The target was a jacalin-type lectin domain-containing protein from Paramecium, possibly a single domain of the full protein. The binder was a 67-residue helical minibinder.

Target sequence: MQNNEIHIGIERGNHKLFDDLDKMSLLAQPITILMIKIQFTHERILGIKIKYRGMDGKTIVGQSSRKLKLFGVHFQKFKIDKNDCIKEIFGFAGTSINQLGFRTYRGHQVACGSPKGQPFSFQIPNHTFIAAKGSHEEYLEYLCFRTIQLTQEQITNLANDTQINKQQSFQT

Starting binder sequence: MKELIKKYEKLFLQFIKESKLPKDISYTKAGFKFTRYLKEKGLQDDLTDDQYNEIDKVLYEKFKSLR

Co-folded model of the target and the binder:
Amino acid sequence: MQNNEIHIGIERGNHKLFDDLDKMSLLAQPITILMIKIQFTHERILGIKIKYRGMDGKTIVGQSSRKLKLFGVHFQKFKIDKNDCIKEIFGFAGTSINQLGFRTYRGHQVACGSPKGQPFSFQIPNHTFIAAKGSHEEYLEYLCFRTIQLTQEQITNLANDTQINKQQSFQT
Amino acid sequence: MKELIKKYEKLFLQFIKESKLPKDISYTKAGFKFTRYLKEKGLQDDLTDDQYNEIDKVLYEKFKSLR
Repeated sequence: MQNNEIHIGIERGNHKLFDDLDKMSLLAQPITILMIKIQFTHERILGIKIKYRGMDGKTIVGQSSRKLKLFGVHFQKFKIDKNDCIKEIFGFAGTSINQLGFRTYRGHQVACGSPKGQPFSFQIPNHTFIAAKGSHEEYLEYLCFRTIQLTQEQITNLANDTQINKQQSFQT
Repeated sequence: MKELIKKYEKLFLQFIKESKLPKDISYTKAGFKFTRYLKEKGLQDDLTDDQYNEIDKVLYEKFKSLR
């Protein structure tokens, strides 16, 4: 269970921490990510806020890492459809997380920030991501997600809908 | 919403004229300085996140056109 994590950037023990894991106990399994709000500049990622959904339809908002209302700062909302989930987390990181992107099994994606530093890409067959944690000071420096295996029902639903979505995505 | 964008464009252009910004300043730093400029002049509106985001996109394009 603890070995089912991905790590982005460098954790700094004396910086401000956030961890959504404790909130996951309030939700019925399986848990999925419903929405991600990314706060960023043109150079790097400042913060992330995630909304989770349990099997019973209950939702929980994770801990925000940062809130800034300044010109020069942008945000992006990325909603994940009910029968979709995150397939891949990708981007670039150095001393901070500079670019952060997400792709879903149904082919939707978002990416924010800049491609500076070392590239990263995490995808595990038949898995998705939950329970973000990380650290920050001026910028988002470290981000970790727990990985969770998709249920057979989730796999089946994605396989059926993936045929339809493949046809539609080529026309956009 | 168009009037709000026009207001902030004019304020941004005035900010650029009144400030001697480094030639190689990034938009991020210019935006932070513009926010301070608005605060110092008492011109900060209570904008929603969506309003900030829309206005910021317009200011970024204006900034690029001036460089």

The site comprised a target loop running from Lys67 to Val73, the strand residues His74 and Phe75 that follow it, and a neighboring patch of Thr41, His42 and Glu43. The starting binder met this surface mainly through its second and third helices. All structures and binding changes described here were computed, and none was confirmed by measurement. Each variant was made from, and compared with, the best design so far.

## Variant 1: Asn53Tyr

Asn53Tyr was predicted to be unfavorable for binding. In the binder's third helix, Asn53 had packed against target Phe75 and hydrogen-bonded to its backbone. The tyrosine variant could not be placed reliably on the target, but its bulky ring may have been unable to reproduce the close approach of the small amide.

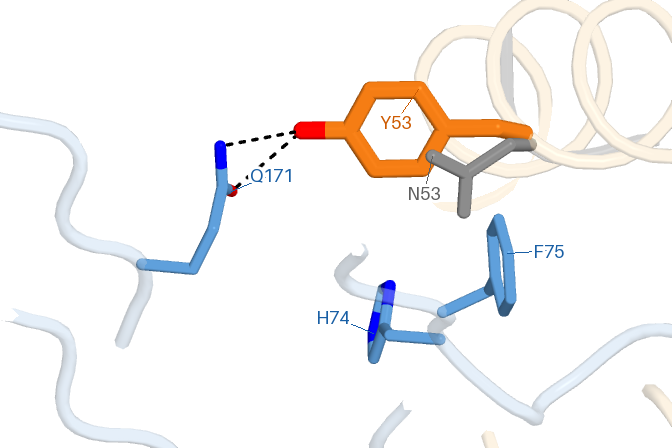
Asn53Tyr near target His74, Phe75 and Gln171, with the old side chain in gray, the new one in orange and target residues in blue. Each close-up shows one of several predicted models, with close polar atoms joined by dashes; the text follows the consensus of the predictions, so the two can differ.

## Variant 2: Ser26Thr

With Ser26Thr, the predicted affinity of the binder for the target rose. This binder loop position only grazed target Glu43, whether it held serine or threonine, so the contacts did not explain the gain. The mutation was carried forward.

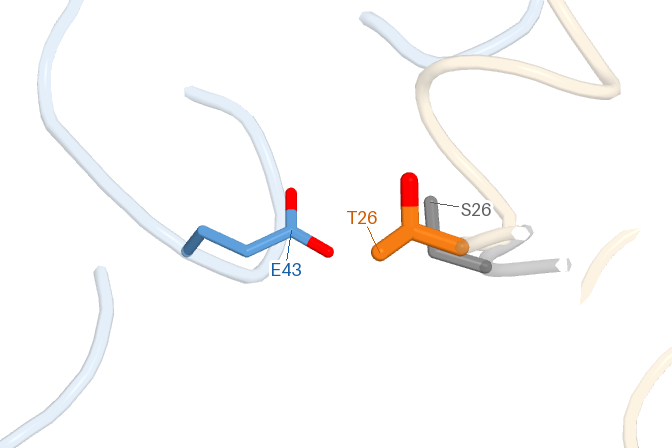
Ser26Thr beside target Glu43.

## Variant 3: Leu38Tyr

Introducing Leu38Tyr gave a decline in predicted binding. Leu38, in the binder's second helix, had packed against target Phe71, and tyrosine did so too. The contacts offered no clear cause, although a larger ring with a polar hydroxyl may have suited this hydrophobic spot less well.

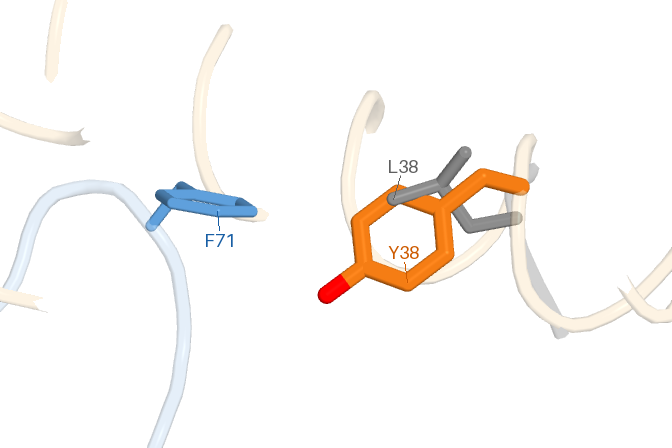
Leu38Tyr beside target Phe71.

## Variant 4: Thr28Lys

With Thr28Lys in place, the binder was predicted to fall far short of the best design so far. Thr28, in the second helix, had packed on target Thr41 and hydrogen-bonded to target Glu43. Lysine could in principle pair with that glutamate, but no dependable model of the complex emerged. Its long chain probably fitted poorly where a short, branched one had sat.

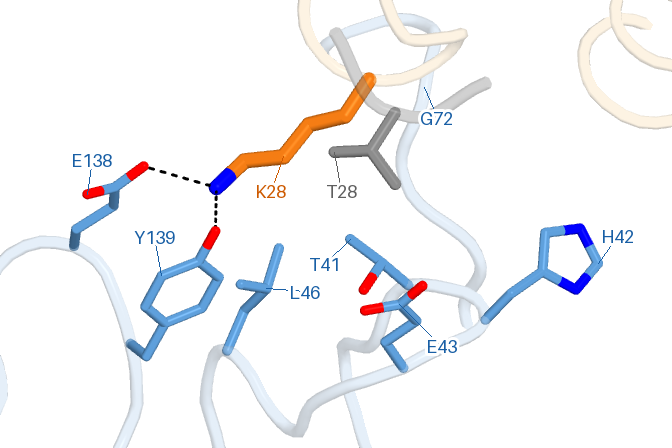
Thr28Lys among target residues including Thr41, His42, Glu43 and Gly72.

## Variant 5: Tyr8Lys

Overall, the Tyr8Lys variant was predicted to bind the target about as well as the best design so far. Tyr8 had reached from the binder's first helix to pack on target Phe71, whereas lysine made no consistent contact with the target. The tyrosine's contact therefore seemed to contribute little. The mutation was not adopted.

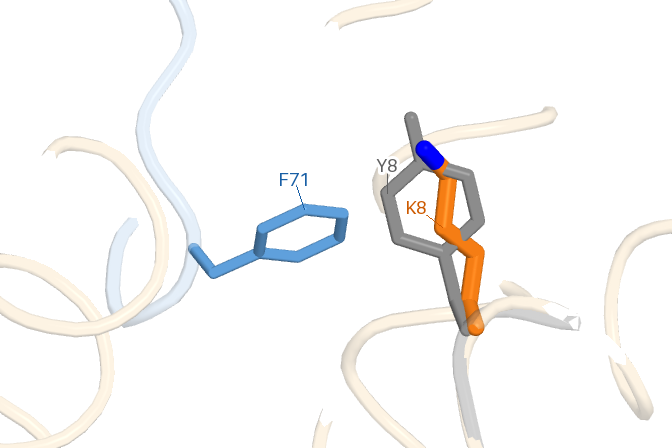
Tyr8Lys near target Phe71.

## Variant 6: Leu59Val

Leu59Val was computed to be unfavorable for binding. Leucine had packed on target Phe71 from the binder's third helix, but the shorter valine scarcely reached the ring. Hydrophobic character alone was apparently insufficient here without the length to make contact.

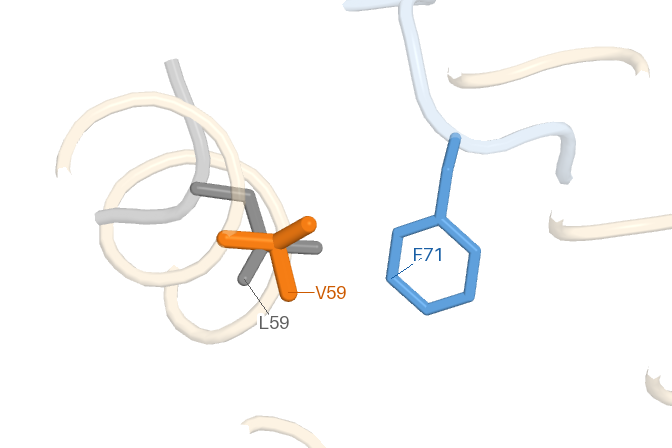
Leu59Val beside target Phe71.

## Variant 7: Phe34Trp

With Phe34Trp, predicted affinity fell sharply. Phe34, in the second helix, was among the binder side chains surrounding target Phe71. The position of the tryptophan variant on the target was uncertain, so its contacts could not be assessed. The larger indole may have distorted the packing around the target's ring.

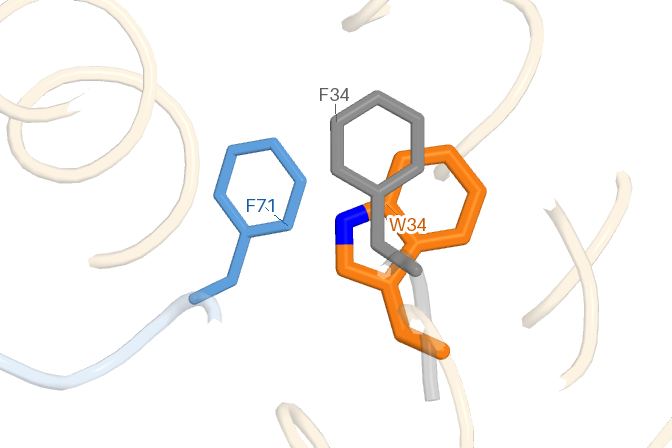
Phe34Trp beside target Phe71.

## Variant 8: Phe32Met

Introducing Phe32Met produced a large decline in predicted binding. From the second helix, Phe32 had packed on target Leu70 and Val73 and formed a backbone-to-backbone hydrogen bond with target Phe71. Methionine kept that bond and the Leu70 contact but lost Val73, and binder Asp56 no longer packed on target His74. A broad aromatic ring probably spanned the two aliphatic residues better than a slender, flexible chain.

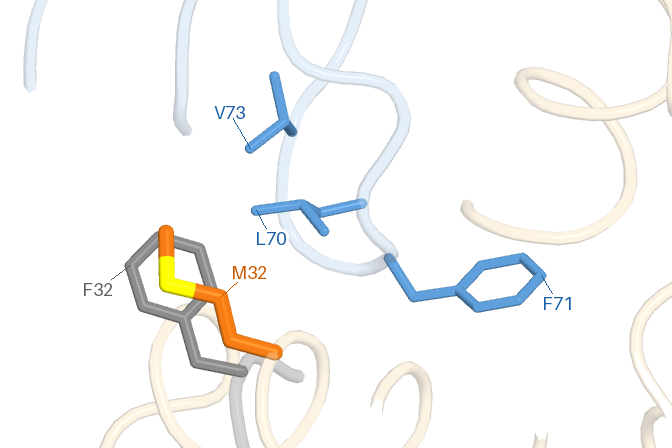
Phe32Met with target Leu70, Phe71 and Val73.

## Variant 9: Thr28Ser

With Thr28Ser in place, the binder was expected to underperform the best design so far. Serine still packed on target Thr41 but, despite retaining a hydroxyl, lost the hydrogen bond to target Glu43. Binder Tyr52 also lost its packing on target Leu70. Threonine's methyl group may have helped hold the hydroxyl toward the carboxylate, which would explain why neither the smaller serine nor the longer lysine could replace it.

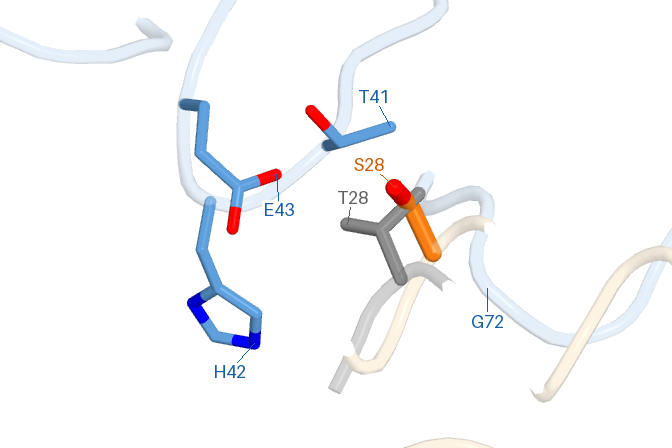
Thr28Ser with target Thr41, His42, Glu43 and Gly72.

## Variant 10: Thr26Glu

The Thr26Glu variant was predicted to bind the target much more weakly. Where threonine in the binder loop had only brushed target Glu43, glutamate placed a second negative charge close to it. The hydrogen bond from binder Thr28 to Glu43 also disappeared. Repulsion was the likely cause, consistent with the better results for uncharged serine and threonine.

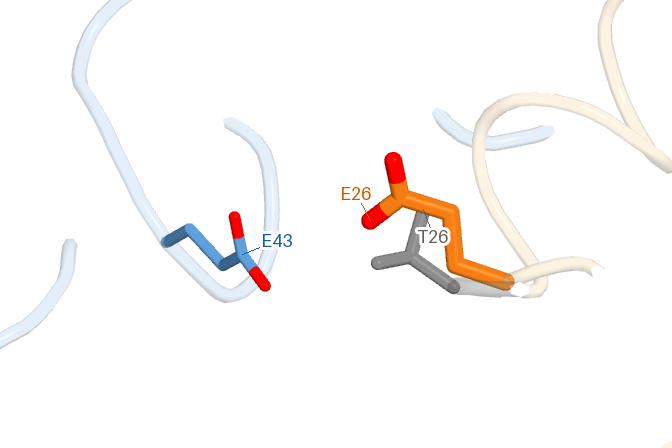
Thr26Glu beside target Glu43.

## Variant 11: Asp56Arg

Asp56Arg was predicted to be strongly unfavorable for binding. Asp56, in the binder's third helix, had packed on target Phe71 and His74 and hydrogen-bonded to His74 and the backbone of target Gly72. The arginine variant yielded no trustworthy binding geometry. A long, positively charged side chain was plausibly a poor fit so close to the target's main chain.

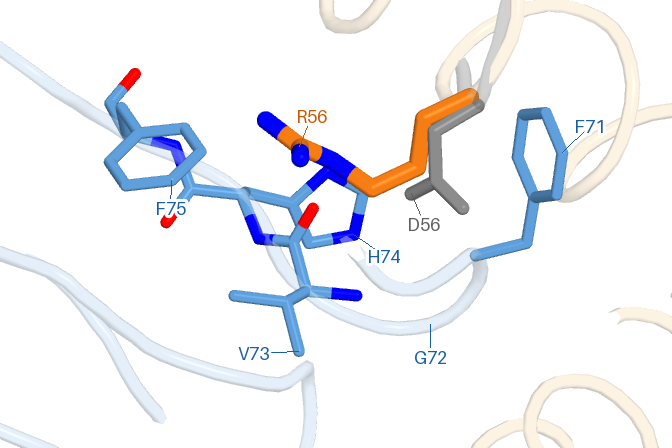
Asp56Arg, with the variant laid onto the earlier design's pose, near target Phe71, Gly72, Val73, His74 and Phe75.

## Variant 12: Asp56Asn

With Asp56Asn, computed affinity rose. Asparagine preserved the packing on target Phe71 and His74 and the hydrogen bond to the Gly72 backbone, while exchanging the bond to His74 for one to the backbone of target Val73. It is about the size of aspartate, but is uncharged and can donate as well as accept hydrogen bonds, which probably suited this exposed stretch of backbone. The mutation was carried forward alongside Ser26Thr.

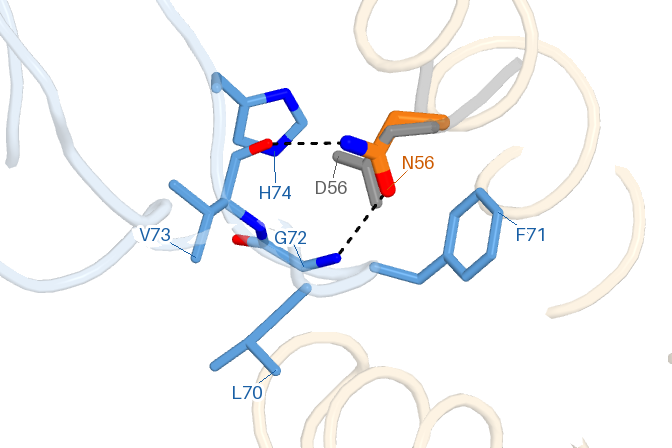
Asp56Asn with target Leu70, Phe71, Gly72, Val73 and His74.

## Variant 13: Tyr52Ala

Introducing Tyr52Ala led to a steep decline in predicted binding. In the third helix, Tyr52 had packed on target Lys69, Leu70 and Phe71 and hydrogen-bonded to the Lys69 backbone. Alanine maintained no contact with the target. Elsewhere, binder Thr28 lost its hydrogen bond to target Glu43, binder Asp49 its salt bridge to target Lys67, and binder Asn56 its packing on target His74. These scattered losses suggested that the tyrosine helped seat the whole binder against the loop.

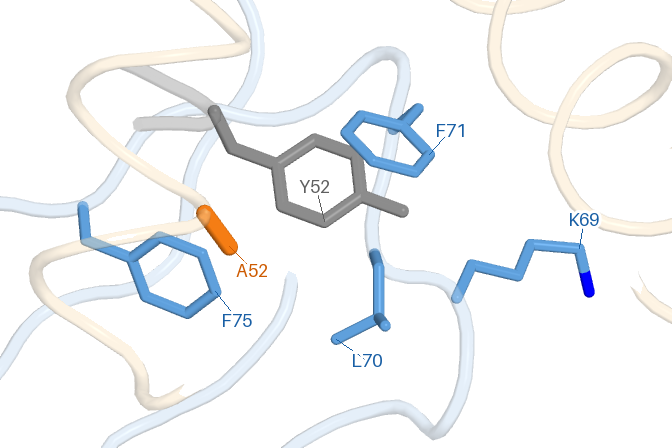
Tyr52Ala with target Lys69, Leu70, Phe71 and Phe75.

## Variant 14: Asn53Gln

With Asn53Gln in place, the modelled binder underperformed the best design so far. Like asparagine, glutamine packed on target Phe75 and hydrogen-bonded to its backbone, but binder Asp49, one helical turn away, lost its own contact with Phe75. The extra methylene may have altered the local spacing. Together with the tyrosine result, this suggested a preference for a short side chain.

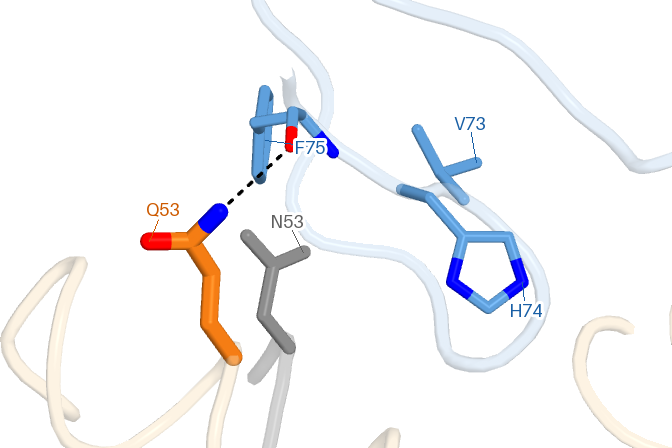
Asn53Gln with target Val73, His74 and Phe75.

## Variant 15: Phe32Met

Retested in the design carrying Asp56Asn, the Phe32Met variant was predicted to bind the target more weakly. Methionine again kept the packing on target Leu70 and the backbone bond to Phe71 while losing Val73. This time, binder Tyr52 lost its hydrogen bond to the backbone of target Lys69. The penalty was less severe than before, but the repeated loss of Val73 supported a role for the ring's breadth.

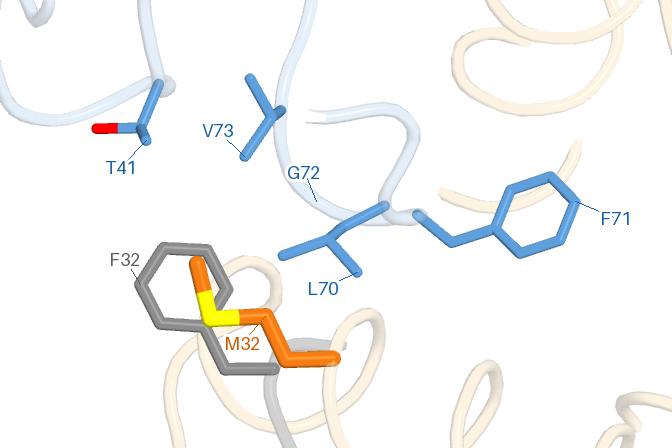
Phe32Met with target Thr41, Leu70, Phe71, Gly72 and Val73.

## Variant 16: Phe34Trp

Phe34Trp, also revisited with Asp56Asn present, was computed to be highly unfavorable for binding. Here tryptophan could be modelled packing on target Phe71, as phenylalanine had, but the salt bridge between binder Asp49 and target Lys67 was lost. The contacts explained the size of the drop only in part. Both tests were consistent with an indole too large for this position.

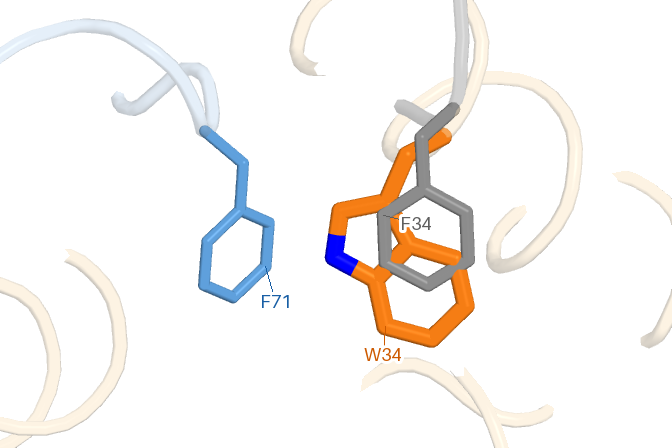
Phe34Trp beside target Phe71.

## Variant 17: Gly31Ala

With Gly31Ala, the predicted affinity for the target increased. Gly31, in the binder's second helix, had made only marginal contact with target Phe71 and Gly72, whereas alanine packed on Phe71. Binder Tyr52 also gained packing on target Phe75. In exchange, binder Tyr27 lost its contact with target Gly72, binder Phe32 its backbone bond to target Phe71, and binder Asp49 a salt bridge to target Lys37. The methyl group probably filled a small gap beside the ring, and alanine's greater helix propensity may also have helped. The mutation was carried forward with Ser26Thr/Asp56Asn.

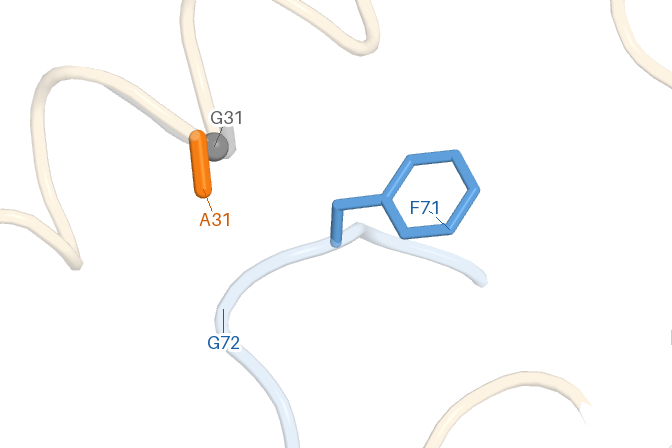
Gly31Ala with target Phe71 and Gly72.

## Variant 18: Asp49Gln

Introducing Asp49Gln caused a large decline in expected binding. Asp49, in the third helix, had formed a salt bridge with target Lys67 and packed on target Phe75. Glutamine kept the packing but replaced the salt bridge with a hydrogen bond to target Lys37. Binder Phe32 and Asn56 gained packing on target Phe71, while binder Leu47 lost it. Binder Thr35 also lost its packing on target Leu70, and binder Asp46 its salt bridge to target Lys69. A neutral amide was apparently a poor substitute for a negative charge among these lysines.

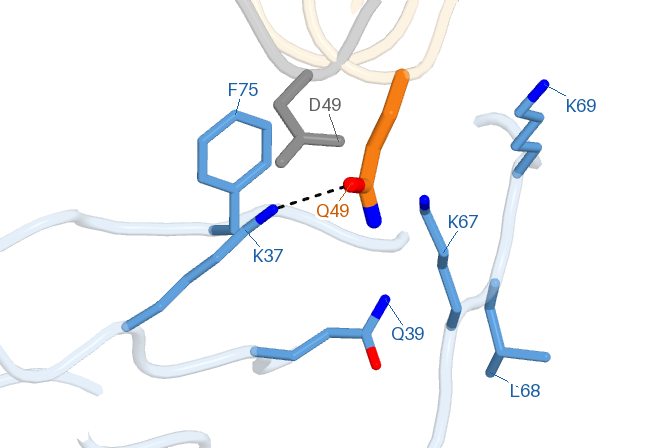
Asp49Gln among target residues including Lys37, Lys67, Lys69 and Phe75.

## Variant 19: Ile55Leu

With Ile55Leu in place, the binder was predicted to roughly match the best design so far. Both isomers packed on target Phe71 from the third helix, suggesting that the branching of the side chain mattered little here. Isoleucine was retained.

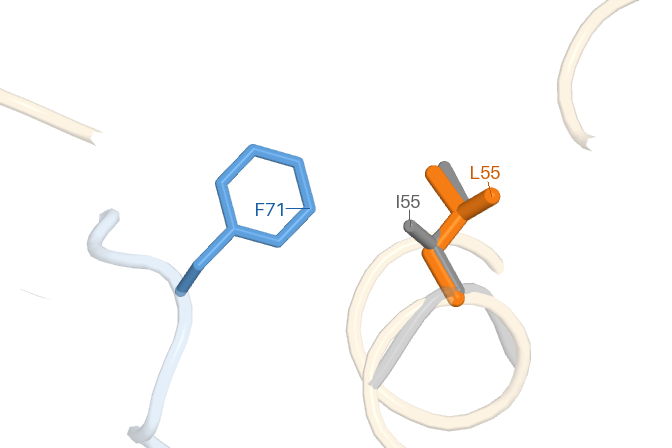
Ile55Leu beside target Phe71.

## Final design and preferences of the target

The best design overall was Ser26Thr/Gly31Ala/Asp56Asn. It was predicted to bind far better than the starting design, and its interface was modelled with confidence.

Final binder sequence: MKELIKKYEKLFLQFIKESKLPKDITYTKAAFKFTRYLKEKGLQDDLTDDQYNEINKVLYEKFKSLR

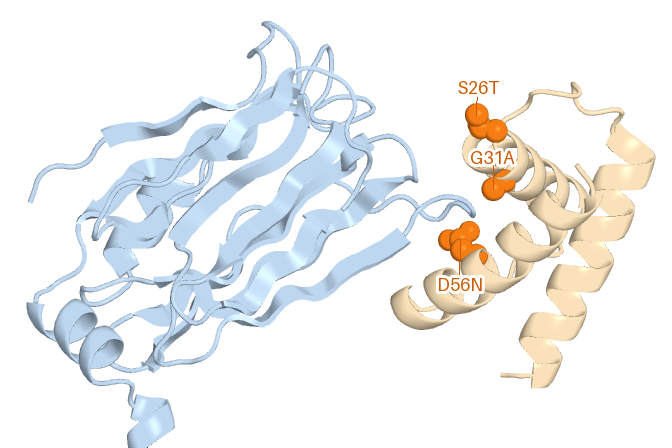
The whole final complex, with the target in pale blue, the binder in pale orange and the side chains that differ from the start as orange spheres.

The predictions favored a closely fitted hydrophobic pocket for target Phe71, lined by binder Ala31, Phe34, Leu38, Leu47, Tyr52, Ile55 and Leu59. Alanine was preferred to glycine at 31, while enlarging 34 or 38 or shortening 59 was unfavorable. Position 55 tolerated leucine, and the contact from Tyr8 appeared dispensable. Aromatic side chains were favored at binder position 32, to cover target Leu70 and Val73, and at 52, to lie along the target loop and reach Phe75.

Around this core, the predictions favored short polar side chains on the binder: asparagines at 53 and 56 to hydrogen-bond with the target backbone at Phe75 and at Gly72 and Val73, threonine at 28 to engage target Thr41 and Glu43, and aspartate at 49 to pair with target Lys67. Threonine was also preferred at 26, for reasons the contacts left unclear. The features they disfavored were longer or bulkier side chains at 28, 53 and 56, loss of the negative charge at 49, and an acidic residue at 26 facing target Glu43.